# Shaping a minibinder for a MORN repeat protein

A tryptophan sits among the strands of this target, a MORN variant repeat-containing protein from Dokdonia, in a site that mixes oily side chains with lysines and arginines. The binder facing it has 71 residues, many of them acidic.

Target sequence: MKLRSIILFLLIVGYQNVFSQDTLSVKEIYFDNNLAYQDYNDELFTGVAQKLRKNGNGHIVAEEIYKNGVLLEWKLFYNKSHRRLAENVFYYKKYPLAPKERIRYTTNEDGKFTERTYYDTNFKKTLVTRHKDTTLIYKCPYKDGKKDGEEFCINDNGNPTITKFINGKKNN

Starting binder: MRQKRVYVIINKNNDVFVVFDDGVVYFAGKYDDDDDVPEPDVYGDDDDDDDDFDFDFDEDDDFRVYQYFIN

Modelled complex:
Amino acid sequence: MKLRSIILFLLIVGYQNVFSQDTLSVKEIYFDNNLAYQDYNDELFTGVAQKLRKNGNGHIVAEEIYKNGVLLEWKLFYNKSHRRLAENVFYYKKYPLAPKERIRYTTNEDGKFTERTYYDTNFKKTLVTRHKDTTLIYKCPYKDGKKDGEEFCINDNGNPTITKFINGKKNN
Amino acid sequence: MRQKRVYVIINKNNDVFVVFDDGVVYFAGKYDDDDDVPEPDVYGDDDDDDDDFDFDFDEDDDFRVYQYFIN
């Protein structure tokens, strides 16, 4: 084996080892003051926690990704398919348990839809967007948790509409 | 202070369920389109009805799930 091949192999193995994480059940961690700990040793958890469906033959309902006890990401999965995302939530790193972005995935006869909800560090919505495939079909800004600004929508006829809001109320 | 994981689930009929880690389930009413994300207003009760909620999220259903941690 040439020296280059050995170095490349070690980099690949080392790379995988750096991203290797412990996988626990959600029943094997606990929360105290917004941080996750491993139940067996009371240390801050880094890794993946899974919720399995009762009597679901190992089907994963949800996954949670942690670093030093901080919840970074929550995933919800549809039934019948392995790891098919229904929802994905990303959290602020410096504000534990505060959602930053929520992504909801739906599919119907009209296409694939993605709805994104953004939040500030005070748990208030700041923006909602919706896409049909890659096309923006809805966008609405929020201030202090209320619609504020221009609500963009593609109506049933395929035409764009704009509705102006101030402090949650339509403005002429 | 130790915290409990709670799920708020809104099904295709806009029924709101609050589901605790121990399987306790409350029906919290109907979802209103004008409401923001529903927050649990019912906390820990010793009324232990052990009905395991079936986490069957079918891709054909229009459901929403929110995860909260409460004291």

Every structure and every effect on binding described here comes from calculation, with no experiment behind it. Each variant makes two edits to the binder and is compared with the running best, initially the starting design.

## The loops and the ends of the chain

What happens with D36F and E59I? Binder loop residue Asp36 only grazes target Lys125 and Gly145, while Glu59 rests on target Tyr78 and forms a salt bridge with Arg84.

Prediction: The pair is disfavored by the calculation. No reliable pose emerges, so new contacts cannot be read. Isoleucine cannot pair with arginine, which may matter, but D36F could also be responsible.

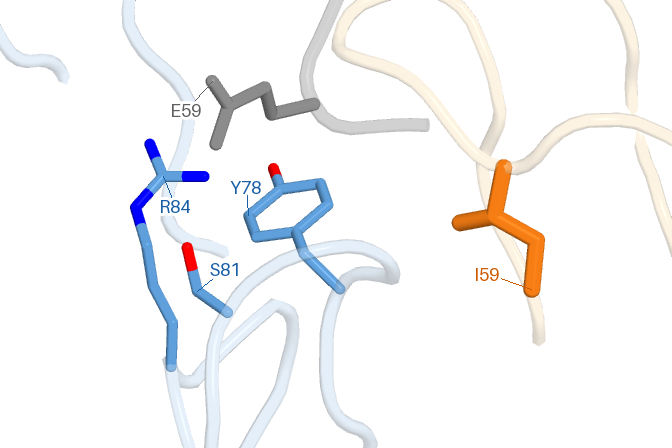
E59I, laid onto the earlier pose near target Tyr78 and Arg84, with the old side chain gray, the new one orange and target residues blue. The close-ups each come from a single predicted structure, whose polar contacts are dashed; the text counts only contacts that most of the models share.

How do Q3I and F69W fare? Binder Gln3, in the opening loop, contacts target Phe31 and hydrogen-bonds to Asn34. Binder Phe69, on the last strand, lies against target Phe31, Leu71 and Leu97.

Prediction: This variant is predicted to bind more weakly. Trp69 keeps those partners and adds target Glu64, but Ile3 retains only its packing on Phe31. Binder Met1 and Gln67 also lose hydrogen bonds, so a thinner polar network is a plausible cause.

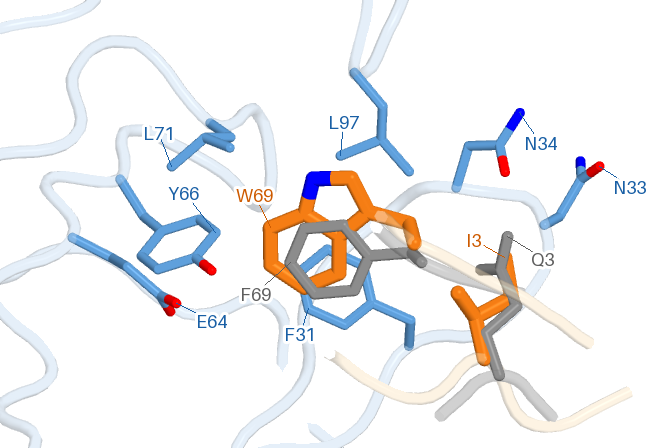
F69W and Q3I with target Phe31, Asn34, Glu64, Leu71 and Leu97.

What about F55Q and D58W, in the binder's acidic loop? Phe55 covers target Lys51 and Val61, and Asp58 pairs with target Lys80.

Prediction: Together they are predicted to destabilize the complex. Gln55 merely brushes target Arg53 and Lys54, while Trp58 gives up the salt bridge and settles on Val61 and Leu76. The loop seems to shift, gaining a link to target Arg84 but loosening its hold on Arg53.

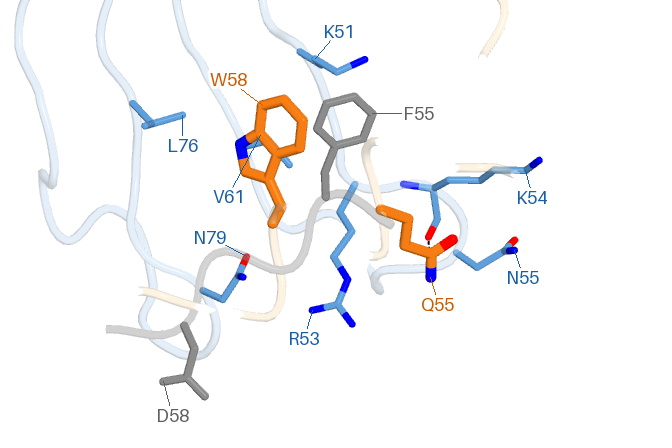
D58W and F55Q, with the old binder laid onto the new pose, near target Lys51, Val61, Leu76 and Asn79.

## The strand over Trp74 and its neighbors

What do Y66F and Q67L do to the binder's last strand? Tyr66 leans on target Arg102. Gln67 lies against target Trp74 and hydrogen-bonds to both it and Glu64.

Prediction: The pair is favored by the calculation and becomes the running best. Phe66 stays on Arg102, and Leu67 stays on Trp74 without the hydrogen bonds. Binder Arg2 and Arg5 gain packing too. Leucine may suit the indole ring while costing less to strip of water, though neither edit is tested alone.

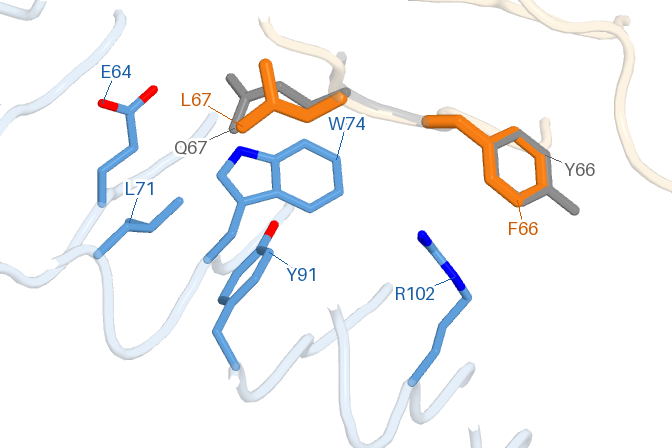
Q67L and Y66F with target Glu64, Trp74 and Arg102.

How does the complex respond to D56V and R64Q? Binder Asp56, in the acidic loop, pairs with target Arg53 and hydrogen-bonds to Asn79. On the last strand, Arg64 presses against target Arg104 despite their like charges.

Prediction: The edits are predicted to be tolerated, with no real change, and the running best stands. Val56 packs against Arg53 and Asn79, while Gln64 hardly reaches Arg104. Relief from repulsion may offset the salt bridges lost at binder positions 56 and 58.

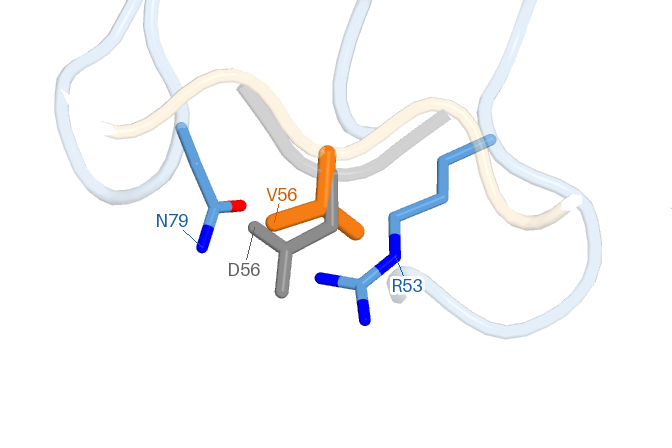
D56V with target Arg53 and Asn79.

What follows from I9V and L67P? Ile9, on the binder's first strand, has no lasting target contact, and Leu67 sits on target Trp74.

Prediction: The combination is predicted to be severely damaging, with no dependable pose. Proline lacks a backbone NH and fits strands poorly, making it the likelier culprit, although I9V could affect the binder's fold.

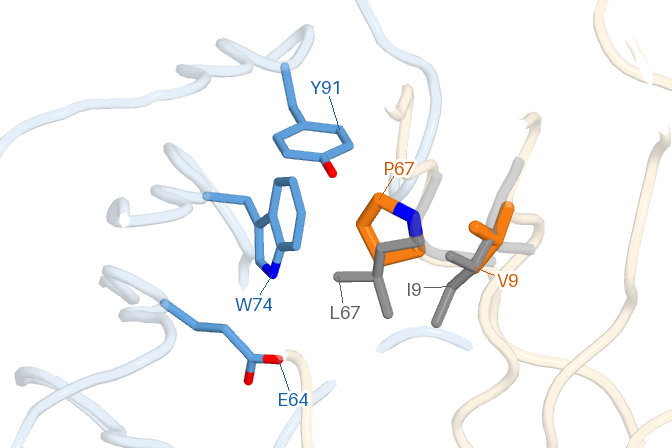
L67P and I9V with target Glu64, Trp74 and Tyr91.

Where do Q3K and V65F lead? Binder Gln3 packs and hydrogen-bonds with target Phe31 and Asn34, and strand residue Val65 nestles against target Trp74 and Leu76.

Prediction: Binding is predicted to be far weaker. The calculation cannot place this binder with confidence. Lysine's side chain cannot accept hydrogen bonds as glutamine's does, and phenylalanine may overfill the valine's space.

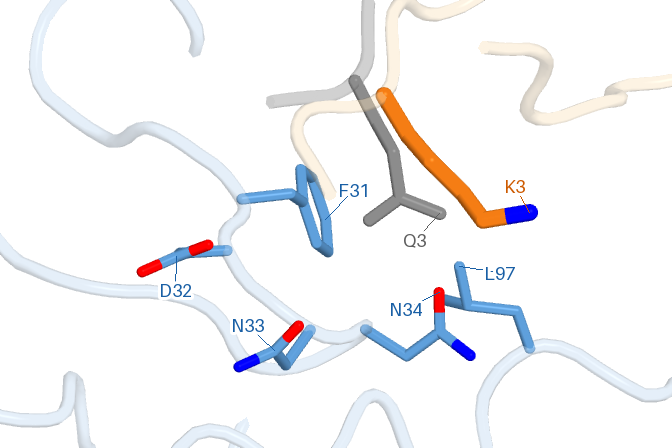
Q3K with target Phe31, Asp32, Asn33 and Asn34.

## The acidic loop and the adjoining strand

What is the effect of F57R and R64G? Binder Phe57 rests on target Val61 and Leu76 and bonds backbone to backbone with Asn79. Binder Arg64 flanks target Arg104.

Prediction: The calculation strongly disfavors this variant. Without a trustworthy pose the reasons are guesses: arginine brings charge to an oily patch, and glycine may loosen the strand.

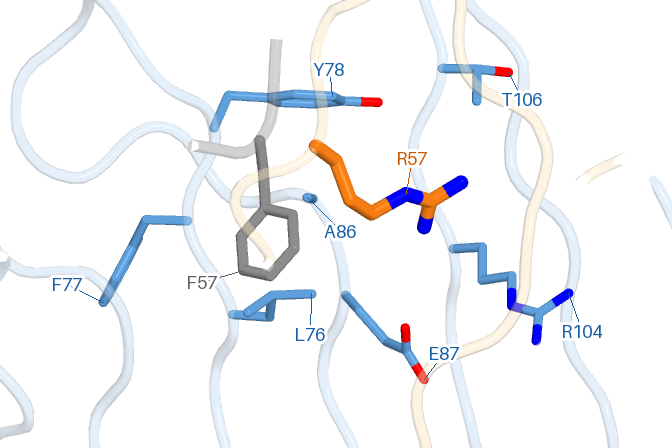
F57R with target Leu76, Tyr78, Ala86 and Arg104.

How do E59D and L67R play out? In the running best, binder Glu59 pairs with target Arg84, packs on Tyr78 and hydrogen-bonds to the Thr107 backbone. Binder Leu67 covers target Trp74.

Prediction: These edits are predicted to be very harmful, leaving the pose uncertain. Aspartate keeps the charge but may fall short of its partners, while arginine may be too long and polar for the leucine's place.

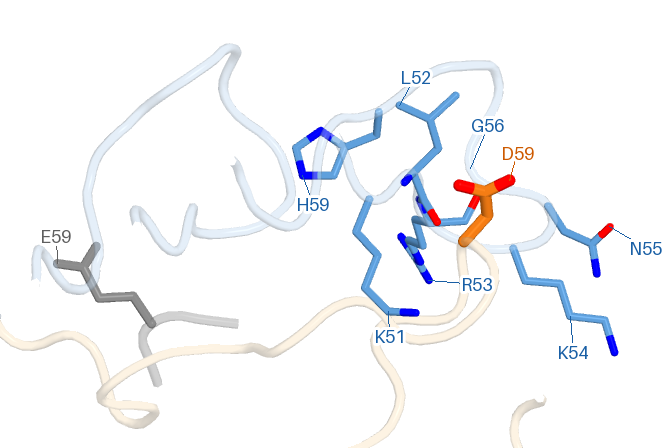
E59D, laid onto the earlier pose, with target Lys51, Arg53 and Lys54.

What about E59R with F69L? Binder Glu59 has its salt bridge to target Arg84, and Phe69 contacts target Phe31, Leu71 and Leu97.

Prediction: The pair is predicted to destabilize the complex greatly. No credible pose results. Reversing the charge probably repels Arg84, and leucine offers less surface than the ring it replaces.

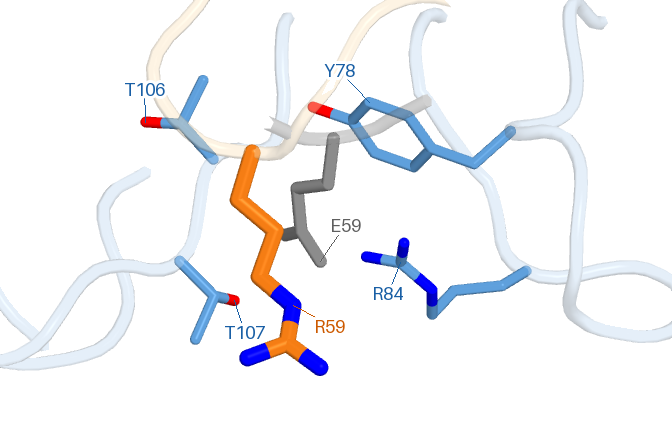
E59R with target Tyr78, Arg84 and Thr107.

What comes of F57M and R64H? Binder Phe57 spans target Val61 and Leu76, and Arg64 lies alongside target Arg104.

Prediction: Weaker binding is predicted. Met57 keeps Leu76 but trades Val61 for target Tyr78 and Ala86, and His64 hydrogen-bonds to Arg104. Binder Asp54 and Asp56 lose some contact with target Arg53, hinting that the phenyl ring helps position the loop.

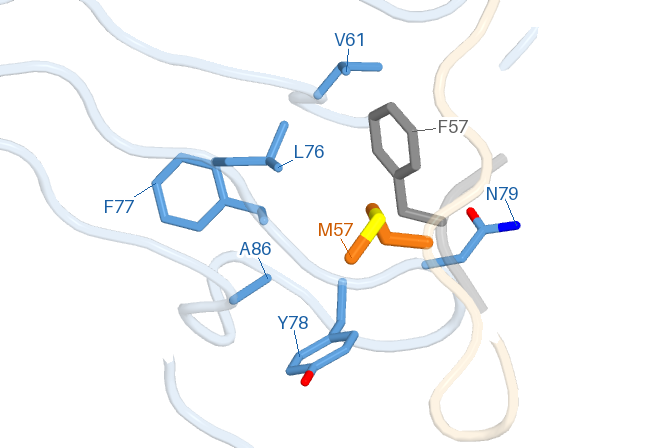
F57M with target Val61, Leu76, Tyr78 and Ala86.

How do F55M and D58E compare? Binder Phe55 lies on target Lys51 and Val61, and Asp58 pairs with target Lys80.

Prediction: They are predicted to be harmless but bring no gain, so the running best stays. Met55 keeps both partners, and Glu58 keeps the salt bridge. Unlike F55Q and D58W, these edits preserve an oily side chain and an acid, which likely explains the difference.

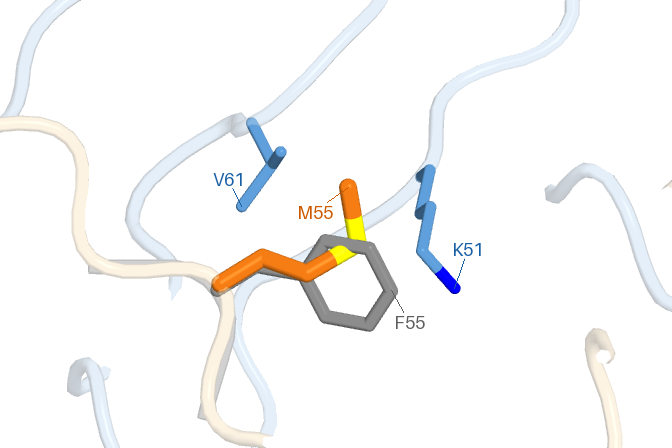
F55M with target Lys51 and Val61.

## The middle of the binder and the flanking strands

What changes with A28S and V37M? Neither Ala28, on the binder's third strand, nor Val37, in the following loop, touches the target consistently.

Prediction: The pair is predicted to be advantageous and is carried forward. Ser28 still makes no steady contact, but Met37 reaches target Pro99 and Tyr119, and binder Asp36 gains a salt bridge to target Lys124. Methionine's longer reach probably extends the interface, though Ser28 may contribute indirectly.

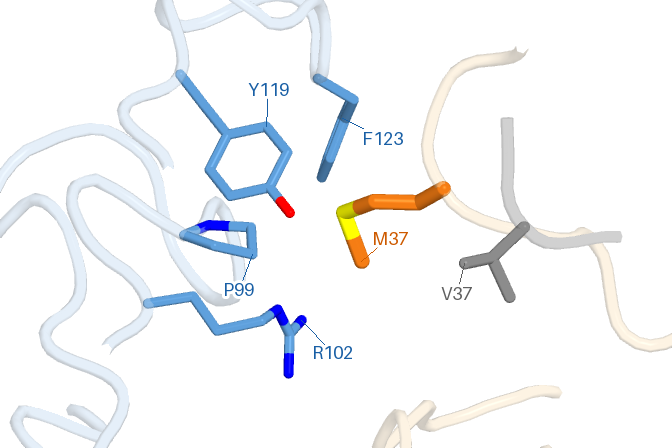
V37M with target Pro99, Tyr119 and Phe123.

What do R5Y and L67F bring? Arg5, on the binder's first strand, pairs with target Glu64 and both packs and hydrogen-bonds with Val26. Binder Leu67 rests on target Trp74.

Prediction: This variant is predicted to bind much more weakly, and its pose is unresolved. Tyrosine cannot keep the salt bridge, and phenylalanine may be too bulky beside Trp74.

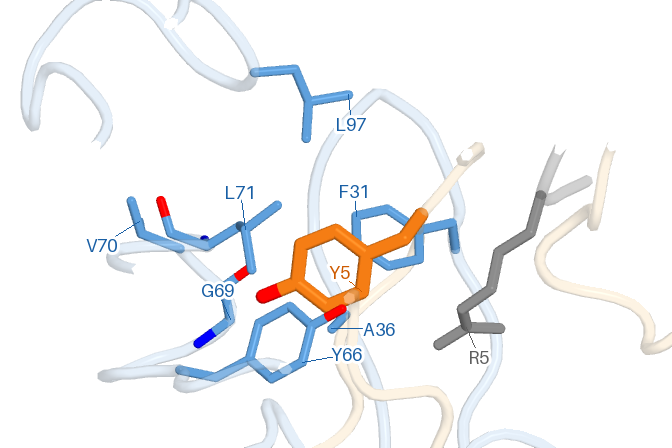
R5Y, laid onto the earlier pose, with target Phe31, Tyr66 and Leu71.

How do V24T and D33P fare? Val24, on the binder's third strand, has no regular target contact, and loop residue Asp33 just skims target Lys125.

Prediction: The edits are predicted to be helpful, giving a new running best. Thr24 has no steady contact either, while the Pro33 backbone hydrogen-bonds to Lys125. Binder Met37 adds target Phe123, and binder Asp21 hydrogen-bonds to target Lys51. Proline may stiffen the loop in a useful shape, but the two edits are not separated.

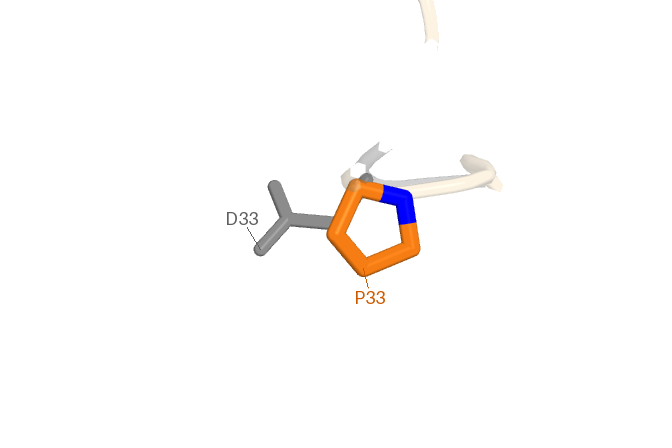
D33P, with no target residue close enough to be drawn.

## What the target wants

The best design overall carries V24T, A28S, D33P, V37M, Y66F and Q67L. It is predicted to bind far more tightly than the start, with a confidently modelled interface.

Final binder: MRQKRVYVIINKNNDVFVVFDDGTVYFSGKYDPDDDMPEPDVYGDDDDDDDDFDFDFDEDDDFRVFLYFIN

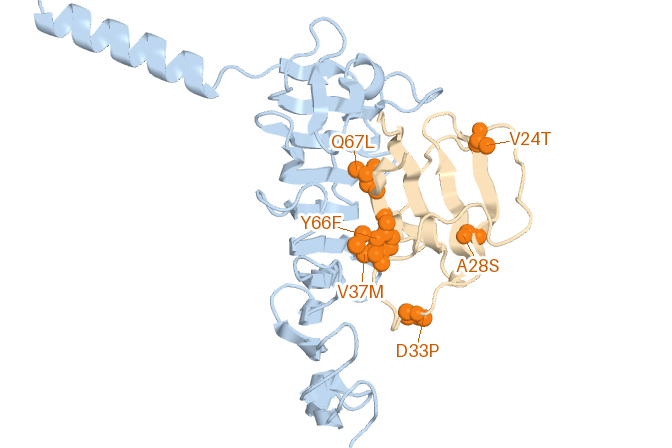
The whole final complex, target pale blue and binder pale orange, with side chains that differ from the start as orange spheres.

Because the edits come in pairs, each preference is an inference. The predictions favor a hydrophobic center: modest aliphatic side chains at binder positions 65 and 67 against target Trp74, with phenylalanine at 57, 66 and 69. Binder position 55 accepts phenylalanine or methionine. Methionine at 37, alongside proline at 33, suits the patch around target Pro99, Tyr119 and Phe123.

Around that center, they favor keeping polar partners matched: binder Gln3 with target Asn34, binder Arg5 with target Glu64, a binder acid at 58 with target Lys80, and the full length of binder Glu59 with target Arg84. Binder positions 56 and 64 have some latitude, at least for valine and glutamine together.

The choices to avoid in the binder, judging by the variants the calculation disfavors, are proline, arginine or phenylalanine at 67, extra bulk at 65, a change of size at 69, glycine at 64, and positive charge at 57 or 59.